The target was an HTH domain-containing protein: MKNYLELSDIFHEKSMEERMVDLASRFKVYRKKAKLTQLELADRSGVSYGSIKRFERTGRISLESLWQLASAVGCDDQLDRIFSAPPLTADDLRG

The starting antibody Fv, with each chain numbered sequentially, was: VH: EVQLVESGAEVKKPGSSVKVSCKASGGTSSKHQFSWVRQAPGQGLEWMGRINLFLGLARYAQKFQGRVTITADESTSTAYMELSSLRSEDTAVYYCARPNDKRGGGGLYYWGQGTTVTVSS VL: QSALTQPASVSGSLGQSVTISCTGTSSDIGDIDAVSWYQQHPGKAPNLMIYDTKRASGVSNRFSGSKSGNTASLTISGLQAEDEADYYCSSEDGNNKLVFGGGTKLTVL

Modelled complex:
Amino acid sequence: MKNYLELSDIFHEKSMEERMVDLASRFKVYRKKAKLTQLELADRSGVSYGSIKRFERTGRISLESLWQLASAVGCDDQLDRIFSAPPLTADDLRG
Amino acid sequence: EVQLVESGAEVKKPGSSVKVSCKASGGTSSKHQFSWVRQAPGQGLEWMGRINLFLGLARYAQKFQGRVTITADESTSTAYMELSSLRSEDTAVYYCARPNDKRGGGGLYYWGQGTTVTVSS
Amino acid sequence: QSALTQPASVSGSLGQSVTISCTGTSSDIGDIDAVSWYQQHPGKAPNLMIYDTKRASGVSNRFSGSKSGNTASLTISGLQAEDEADYYCSSEDGNNKLVFGGGTKLTVL
């Protein structure tokens, strides 16, 4: 099982840094669909222009700033879903 | 073009409060932000805070947290900065400033003329 | 903590060049690429000169901004008497709070 290589196995092992850049790339699509420059987004969101540039380049951003960006492009409900469905445990099933 | 006009000079006693206004008029500026910056005599610029009108969110420099309140009235395009528990060290010129949402890189592109606040007994 | 360090003063002769530095000292100051520079003459409000290494509208090409690592630089070439002023850098920290450097007094000799 672990000794075979498929394209899906290769892509399955993305680093945290790669996944952060991927997130920023997906956000950039939202910004562009909203027809916002990075500067207009900074004005709307209250997140600094420098932080937006860094985020779209590296994926590094504070949680509060990410929330503000999501609110500014109208997708902050997606953040509300993170951790909203915890996995069931043996304790959850005993009741 | 955009013009920021601040309220007039004030002389205040220690322990009192001051509220400075900043009215925006003219062309297009940042739609959503007003910042306040002060400068004591012979000293550098200190950012005090800002309000973001889109999110309804104010941010304050740590130094002023608990003493400063920044508000805005969108209907009159006017921002306000209130500083409480005044001390002699609060003697300064108080500027309002705004970015330009099309250029300026988030820098403070537009500035009011400044409001002198003097705190003395 | 204070994030931006500038020299207290610099001087240069008419027609020469001068460079003013602005150094970030903390990972909390945000991205140095977004450093802005302001010129302030006595009794006047500051005037935005440079943002993110680009000149603000109407600013002479004698003013240029650059960066290297955690240091931004303002270079003024062909110094003129009216360039004598205070200069401030600014950036936003990771909490979206603006920070000014301490300011640099430029004297034109």

All structures and binding outcomes described here were predicted by computer, not measured.

The first candidate carried L:Glu92Arg in CDR-L3 (L: and H: mark the binder's light and heavy chains, and target residues have no prefix). It was predicted to bind more weakly than the start. The glutamate had rested against Ser48, whereas the arginine variant could not be placed reliably on the target. A longer, positively charged side chain may have suited this spot poorly, and the starting design was retained.

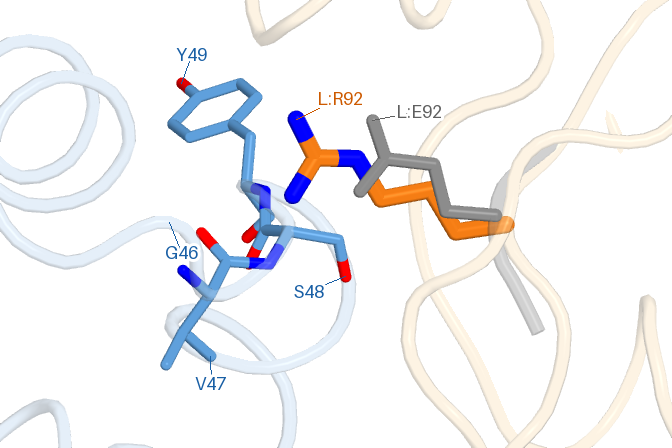
L:Glu92Arg is shown near Gly46, Val47, Ser48 and Tyr49, with the old side chain gray, the new one orange and target residues blue. The close-ups each come from a single predicted structure, whose polar contacts are dashed; some don't hold up in repeat predictions, and the text doesn't count them.

With L:Ile32Tyr in CDR-L1, the antibody was predicted to bind far more tightly. The isoleucine had made no lasting contact, but the tyrosine lay against Gly50, Lys53, Arg54, Arg57 and Thr58, and its backbone hydrogen-bonded to Lys53. Its ring probably covered the space that the small glycine left among the long side chains of this helix. Elsewhere, L:Asn96 gained a hydrogen bond to Ser48 and L:Asp33 lost its salt bridge with Arg57. This became the best design so far.

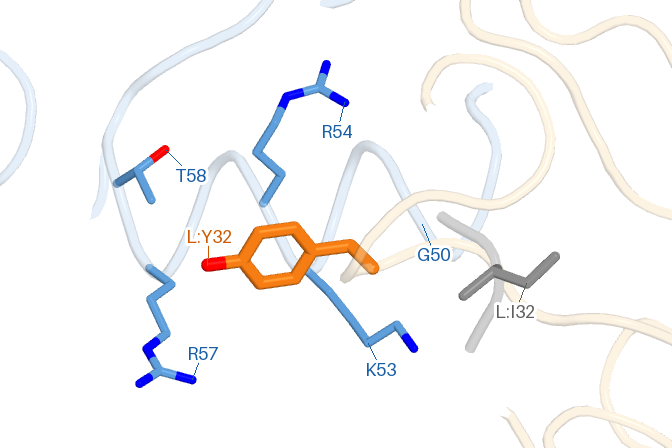
L:Ile32Tyr is shown with target residues Gly50, Lys53, Arg54, Arg57 and Thr58.

Combining H:Leu55Tyr in CDR-H2 with H:Asp101Ser in CDR-H3 was predicted to destabilize the complex severely. The leucine had fitted against Ser45, Gln68 and Ser71, while the aspartate had sat near the like charge of Glu40. No dependable binding arrangement emerged for the variant, which was dropped. Removing a repulsion would ordinarily help, so the bulky tyrosine was the likelier cause, although the pair did not separate the effects.

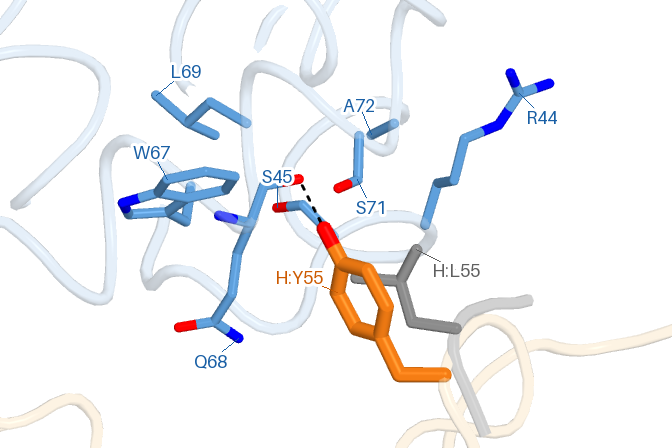
H:Leu55Tyr appears among target residues including Ser45, Gln68 and Ser71.

The single substitution H:His32Val, in CDR-H1, was predicted to be strongly deleterious. The histidine had leaned on Asp43 and Arg44 and formed a hydrogen bond from its backbone to Asp43. With valine, the antibody's position was uncertain. A short, branched side chain presumably could not replace the broad, polar ring against these charged residues, and the histidine stayed.

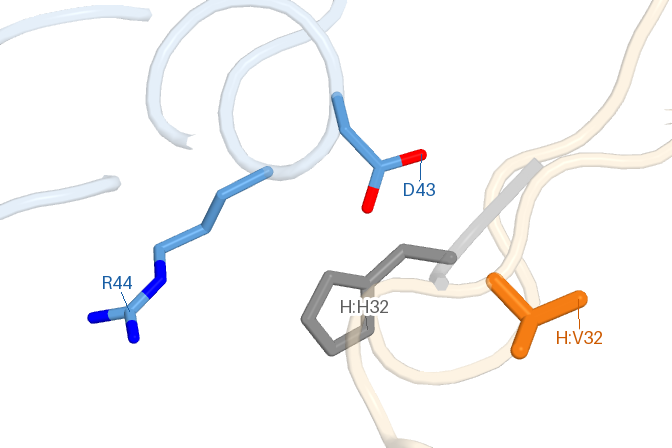
H:His32Val is drawn beside target residues Asp43 and Arg44.

A candidate pairing the framework substitution L:Tyr51Trp with L:Glu92His was predicted to bind much more weakly than the best design so far. Although outside the CDRs, L:Tyr51 had touched Leu39 and Tyr49, while L:Glu92 had met Ser48. Tryptophan may have been too large for the tyrosine's place, but without a trustworthy structure or separate variants, neither change could be blamed. Both were discarded.

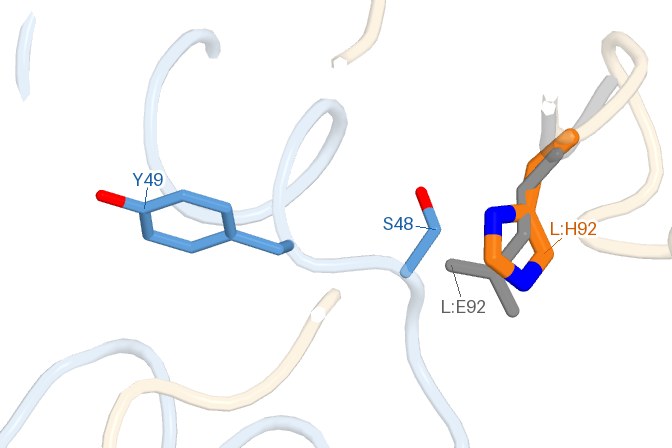
L:Glu92His is shown with target residues Ser48 and Tyr49.

H:Leu55Asp, made alone, was predicted to destabilize the complex greatly and was not kept. It exchanged the nonpolar side chain that had lain across Ser45, Gln68 and Ser71 for a carboxylate, and left the binding mode unresolved. Removing a charged group from water is costly without an opposite charge to meet it. Together with the earlier tyrosine variant, this suggested a site suited to a medium-sized aliphatic residue.

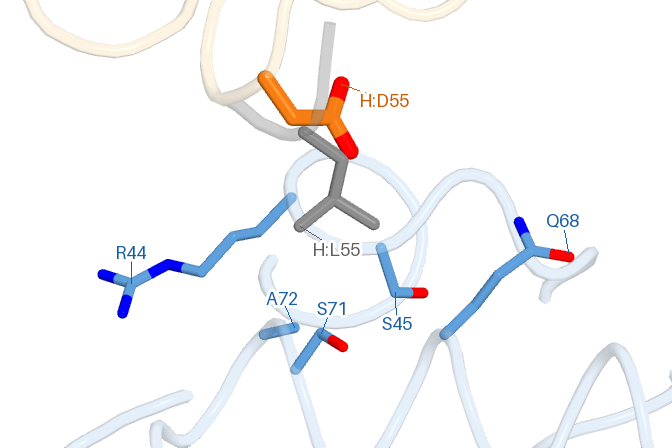
H:Leu55Asp appears with target residues Arg44, Ser45, Gln68, Ser71 and Ala72.

H:Ser30Tyr in CDR-H1 and L:Tyr32Gln were together predicted to be highly deleterious. The serine had only grazed Asp43, whereas L:Tyr32 had covered the helical surface from Gly50 to Thr58. The variant had no well-defined placement and was set aside. Loss of the light-chain ring was a plausible explanation, though added bulk at heavy-chain position 30 could have contributed.

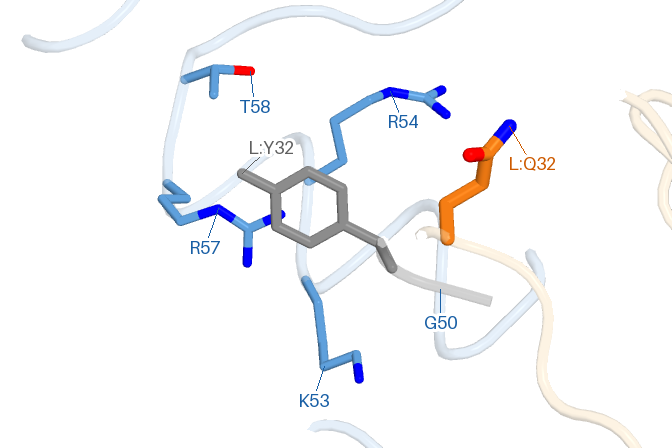
L:Tyr32Gln is drawn with target residues Gly50, Lys53, Arg54, Arg57 and Thr58.

When H:Arg50Tyr in CDR-H2 was combined with L:Glu92Lys, the antibody was predicted to bind far more weakly. The original contacts were modest, with the arginine just reaching Gly46 and the glutamate lying against Ser48, and no new ones could be assigned with confidence. The result echoed the earlier positive charge at light-chain position 92, but the contacts did not explain its size. Neither substitution was retained.

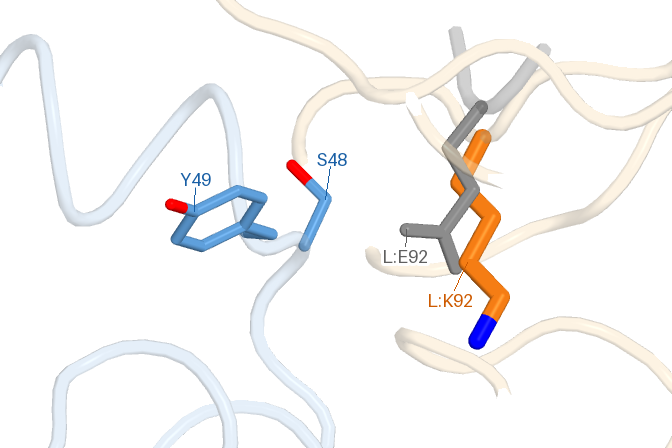
L:Glu92Lys is shown beside target residues Ser48 and Tyr49.

The pair H:Lys31Asn, in CDR-H1, and L:Glu92Tyr was predicted to destabilize the complex sharply. The lysine had rested on Asp43 and the glutamate on Ser48, but the variant settled into no reliable orientation. Losing a positive charge beside an acidic residue might have mattered, although this candidate alone could not show which change was responsible. The best design so far was unchanged.

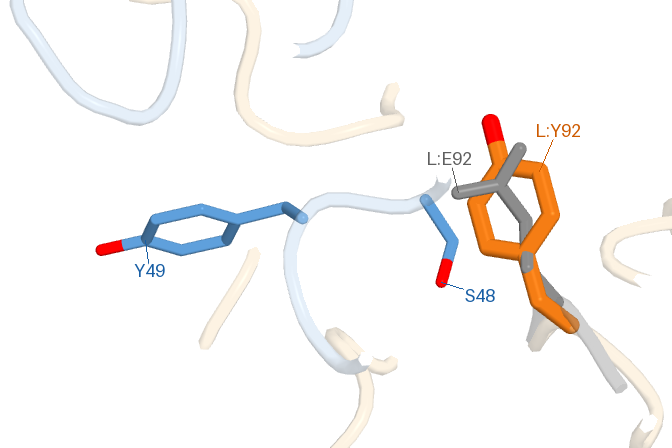
L:Glu92Tyr is overlaid on the earlier complex near target residues Ser48 and Tyr49.

H:Arg59Asn in CDR-H2, together with H:Asp101Val, was predicted to be beneficial. Where the aspartate had faced the negative charge of Glu40, valine nestled against Leu39, Glu40 and Asp43. The asparagine made no persistent contact, giving up the arginine's salt bridge with Glu64 and hydrogen bond to Gln68. The H:His32 backbone bond to Asp43 and the bond that L:Asn96 had gained to Ser48 also disappeared. Trading repulsion for nonpolar contact plausibly outweighed these losses, though neither substitution was tested alone. Both were carried forward.

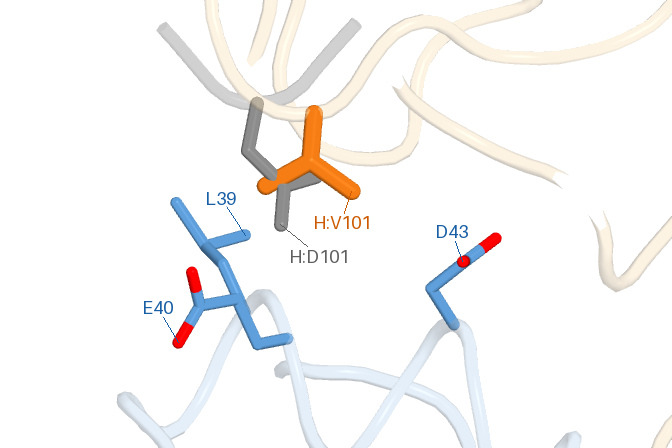
H:Asp101Val appears with target residues Leu39, Glu40 and Asp43.

On this background, a candidate with H:His32Ser and L:Glu92Gln was predicted to bind more weakly. Glutamine preserved the contact with Ser48, but serine merely brushed Asp43, where histidine had engaged both Asp43 and Arg44. As with the earlier valine at heavy-chain position 32, the smaller side chain probably covered too little of the target, although an effect of the glutamine was not excluded. The pair was dropped.

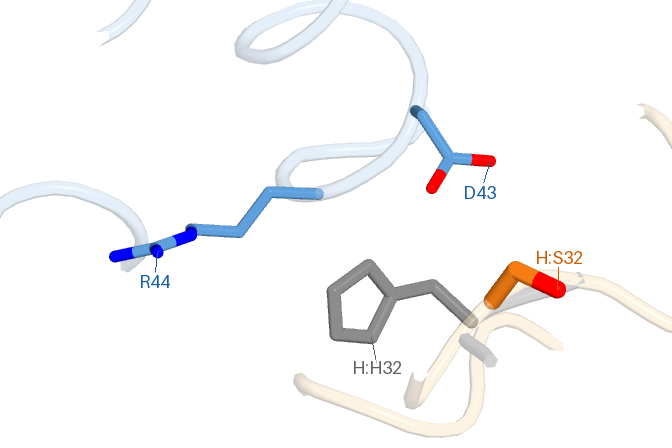
H:His32Ser is drawn next to target residues Asp43 and Arg44.

Introducing H:Lys31Ser along with H:Tyr109Gln in CDR-H3 was predicted to stabilize the complex. In the best design so far, the lysine no longer held a steady contact, whereas the new serine hydrogen-bonded to Asp43. H:His32 also regained its backbone bond to Asp43, and H:Gln33 closed against the same residue. Heavy-chain position 109 had no consistent target contact before or after. A better fit of CDR-H1 around Asp43 was thus a reasonable explanation, though the glutamine might have acted indirectly. Both substitutions were kept.

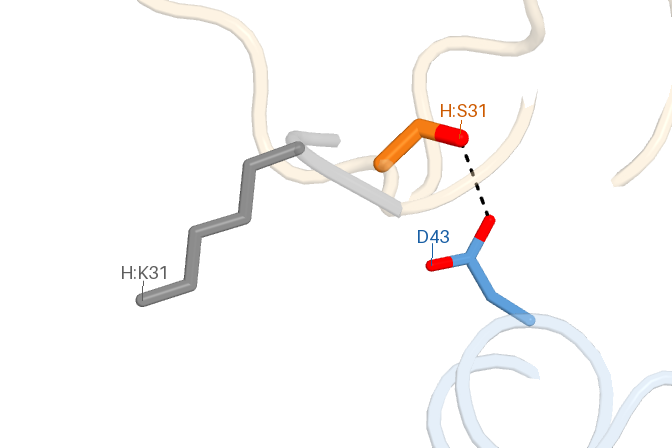
H:Lys31Ser is shown with target residue Asp43.

H:Asn52Arg in CDR-H2, paired with L:Tyr32Thr, was predicted to be severely deleterious. The asparagine had hydrogen-bonded to the backbone of Asp43 and Arg44; arginine instead lay against Ala42 and formed a salt bridge with Asp43. Threonine only skimmed Gly50 and Arg57, leaving little of the tyrosine's footprint. The antibody shifted, gaining contacts through H:Gln33, H:Leu55 and H:Pro99, while H:Ser31 and H:His32 lost their hydrogen bonds to Asp43 and H:His32 parted from Arg44. The new interactions apparently could not make up for the old, and the candidate was rejected.

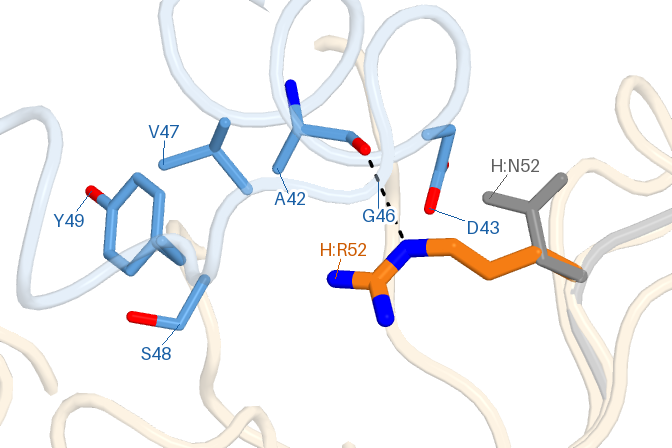
H:Asn52Arg appears with target residues Ala42, Asp43 and Gly46 through Tyr49.

On its own, L:Glu92Tyr was predicted to be roughly neutral. Tyrosine met Ser48 as glutamate had, suggesting that this contact did not require a negative charge. That cast suspicion on H:Lys31Asn in the earlier pair, although the background had since changed and serine had replaced the same lysine without apparent harm. The glutamate remained in place.

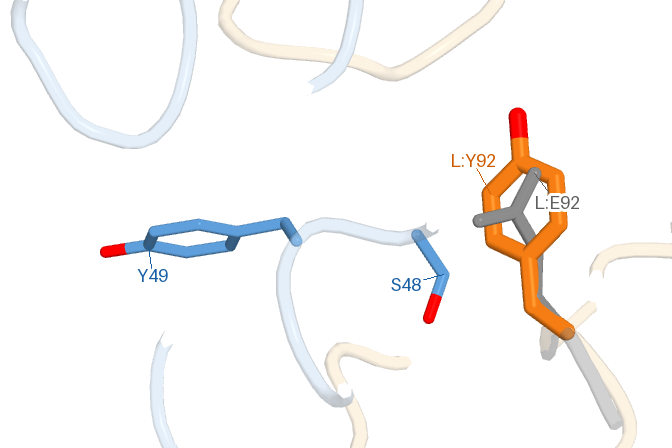
L:Glu92Tyr is drawn beside target residues Ser48 and Tyr49.

With the neighbouring CDR-L1 substitutions L:Tyr32Arg and L:Asp33Ile, the antibody was predicted to bind much more weakly. Arginine kept none of the tyrosine's contacts with Gly50, Lys53, Arg54 and Arg57, perhaps partly because this basic surface repelled it. Isoleucine reached Lys53, where the aspartate had made only glancing contact with Gly50, but L:Tyr51 came away from Leu39 and Tyr49. The pair was not adopted.

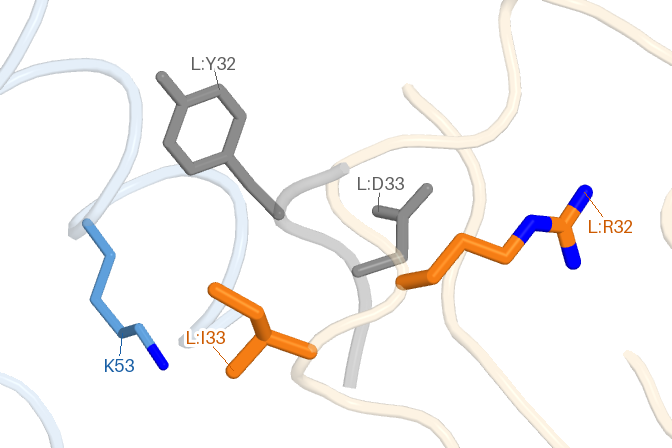
L:Tyr32Arg and L:Asp33Ile are shown with target residue Lys53.

At the same positions, L:Tyr32Leu and L:Asp33Leu were predicted to destabilize the complex, though less severely. L:Leu33 settled against Gly50 and Lys53, but L:Leu32 found no stable contact, and L:Tyr51 again lost Leu39 and Tyr49. Nonpolar character alone therefore seemed unable to replace the reach and flat face of the tyrosine. These substitutions were also left out.

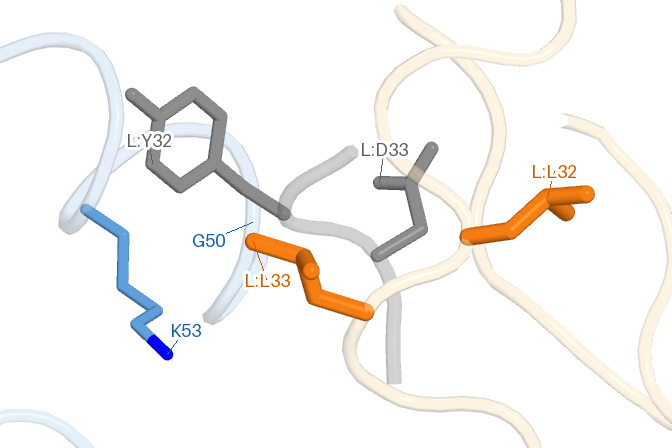
L:Tyr32Leu and L:Asp33Leu appear with target residues Gly50 and Lys53.

The best design overall combined L:Ile32Tyr, H:Arg59Asn, H:Asp101Val, H:Lys31Ser and H:Tyr109Gln, and was predicted to bind far more tightly than the start. Its sequence was: VH: EVQLVESGAEVKKPGSSVKVSCKASGGTSSSHQFSWVRQAPGQGLEWMGRINLFLGLANYAQKFQGRVTITADESTSTAYMELSSLRSEDTAVYYCARPNVKRGGGGLQYWGQGTTVTVSS VL: QSALTQPASVSGSLGQSVTISCTGTSSDIGDYDAVSWYQQHPGKAPNLMIYDTKRASGVSNRFSGSKSGNTASLTISGLQAEDEADYYCSSEDGNNKLVFGGGTKLTVL

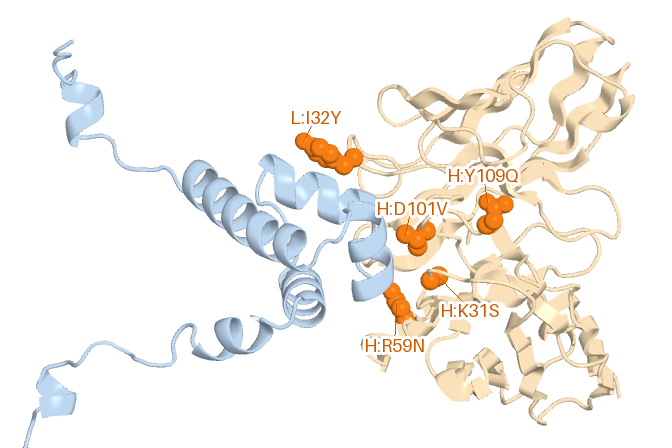
The whole final complex is shown with the target pale blue, the binder pale orange and the side chains that differ from the start as orange spheres.

The predictions favored, most clearly, a tyrosine at light-chain position 32, lying over Gly50 among Lys53, Arg54 and Arg57. Around Asp43 and Arg44, they favored H:His32 within a set of hydrogen-bonding residues that included H:Ser31, H:Gln33 and H:Asn52. Aliphatic side chains suited the flanking sites, with H:Val101 beside Leu39 and Glu40 and H:Leu55 against Ser45, Gln68 and Ser71. The preferences for H:Ser31, H:Asn52 and H:Val101 rested on paired substitutions and were less certain.

The modelled interface also retained H:Phe54 on Arg44 and Ala72, L:Tyr51 on Leu39 and Tyr49, a salt bridge from L:Asp52 to Lys53, and hydrogen bonds from L:Asn96 to Ser65 and the Ser48 backbone. Light-chain position 92 accepted either glutamate or tyrosine. The predictions argued against a positive charge there, against an acid at heavy-chain position 55 and probably at 101, against shrinking H:His32, and against giving up the ring of L:Tyr32 for nonpolar contacts at the neighbouring position.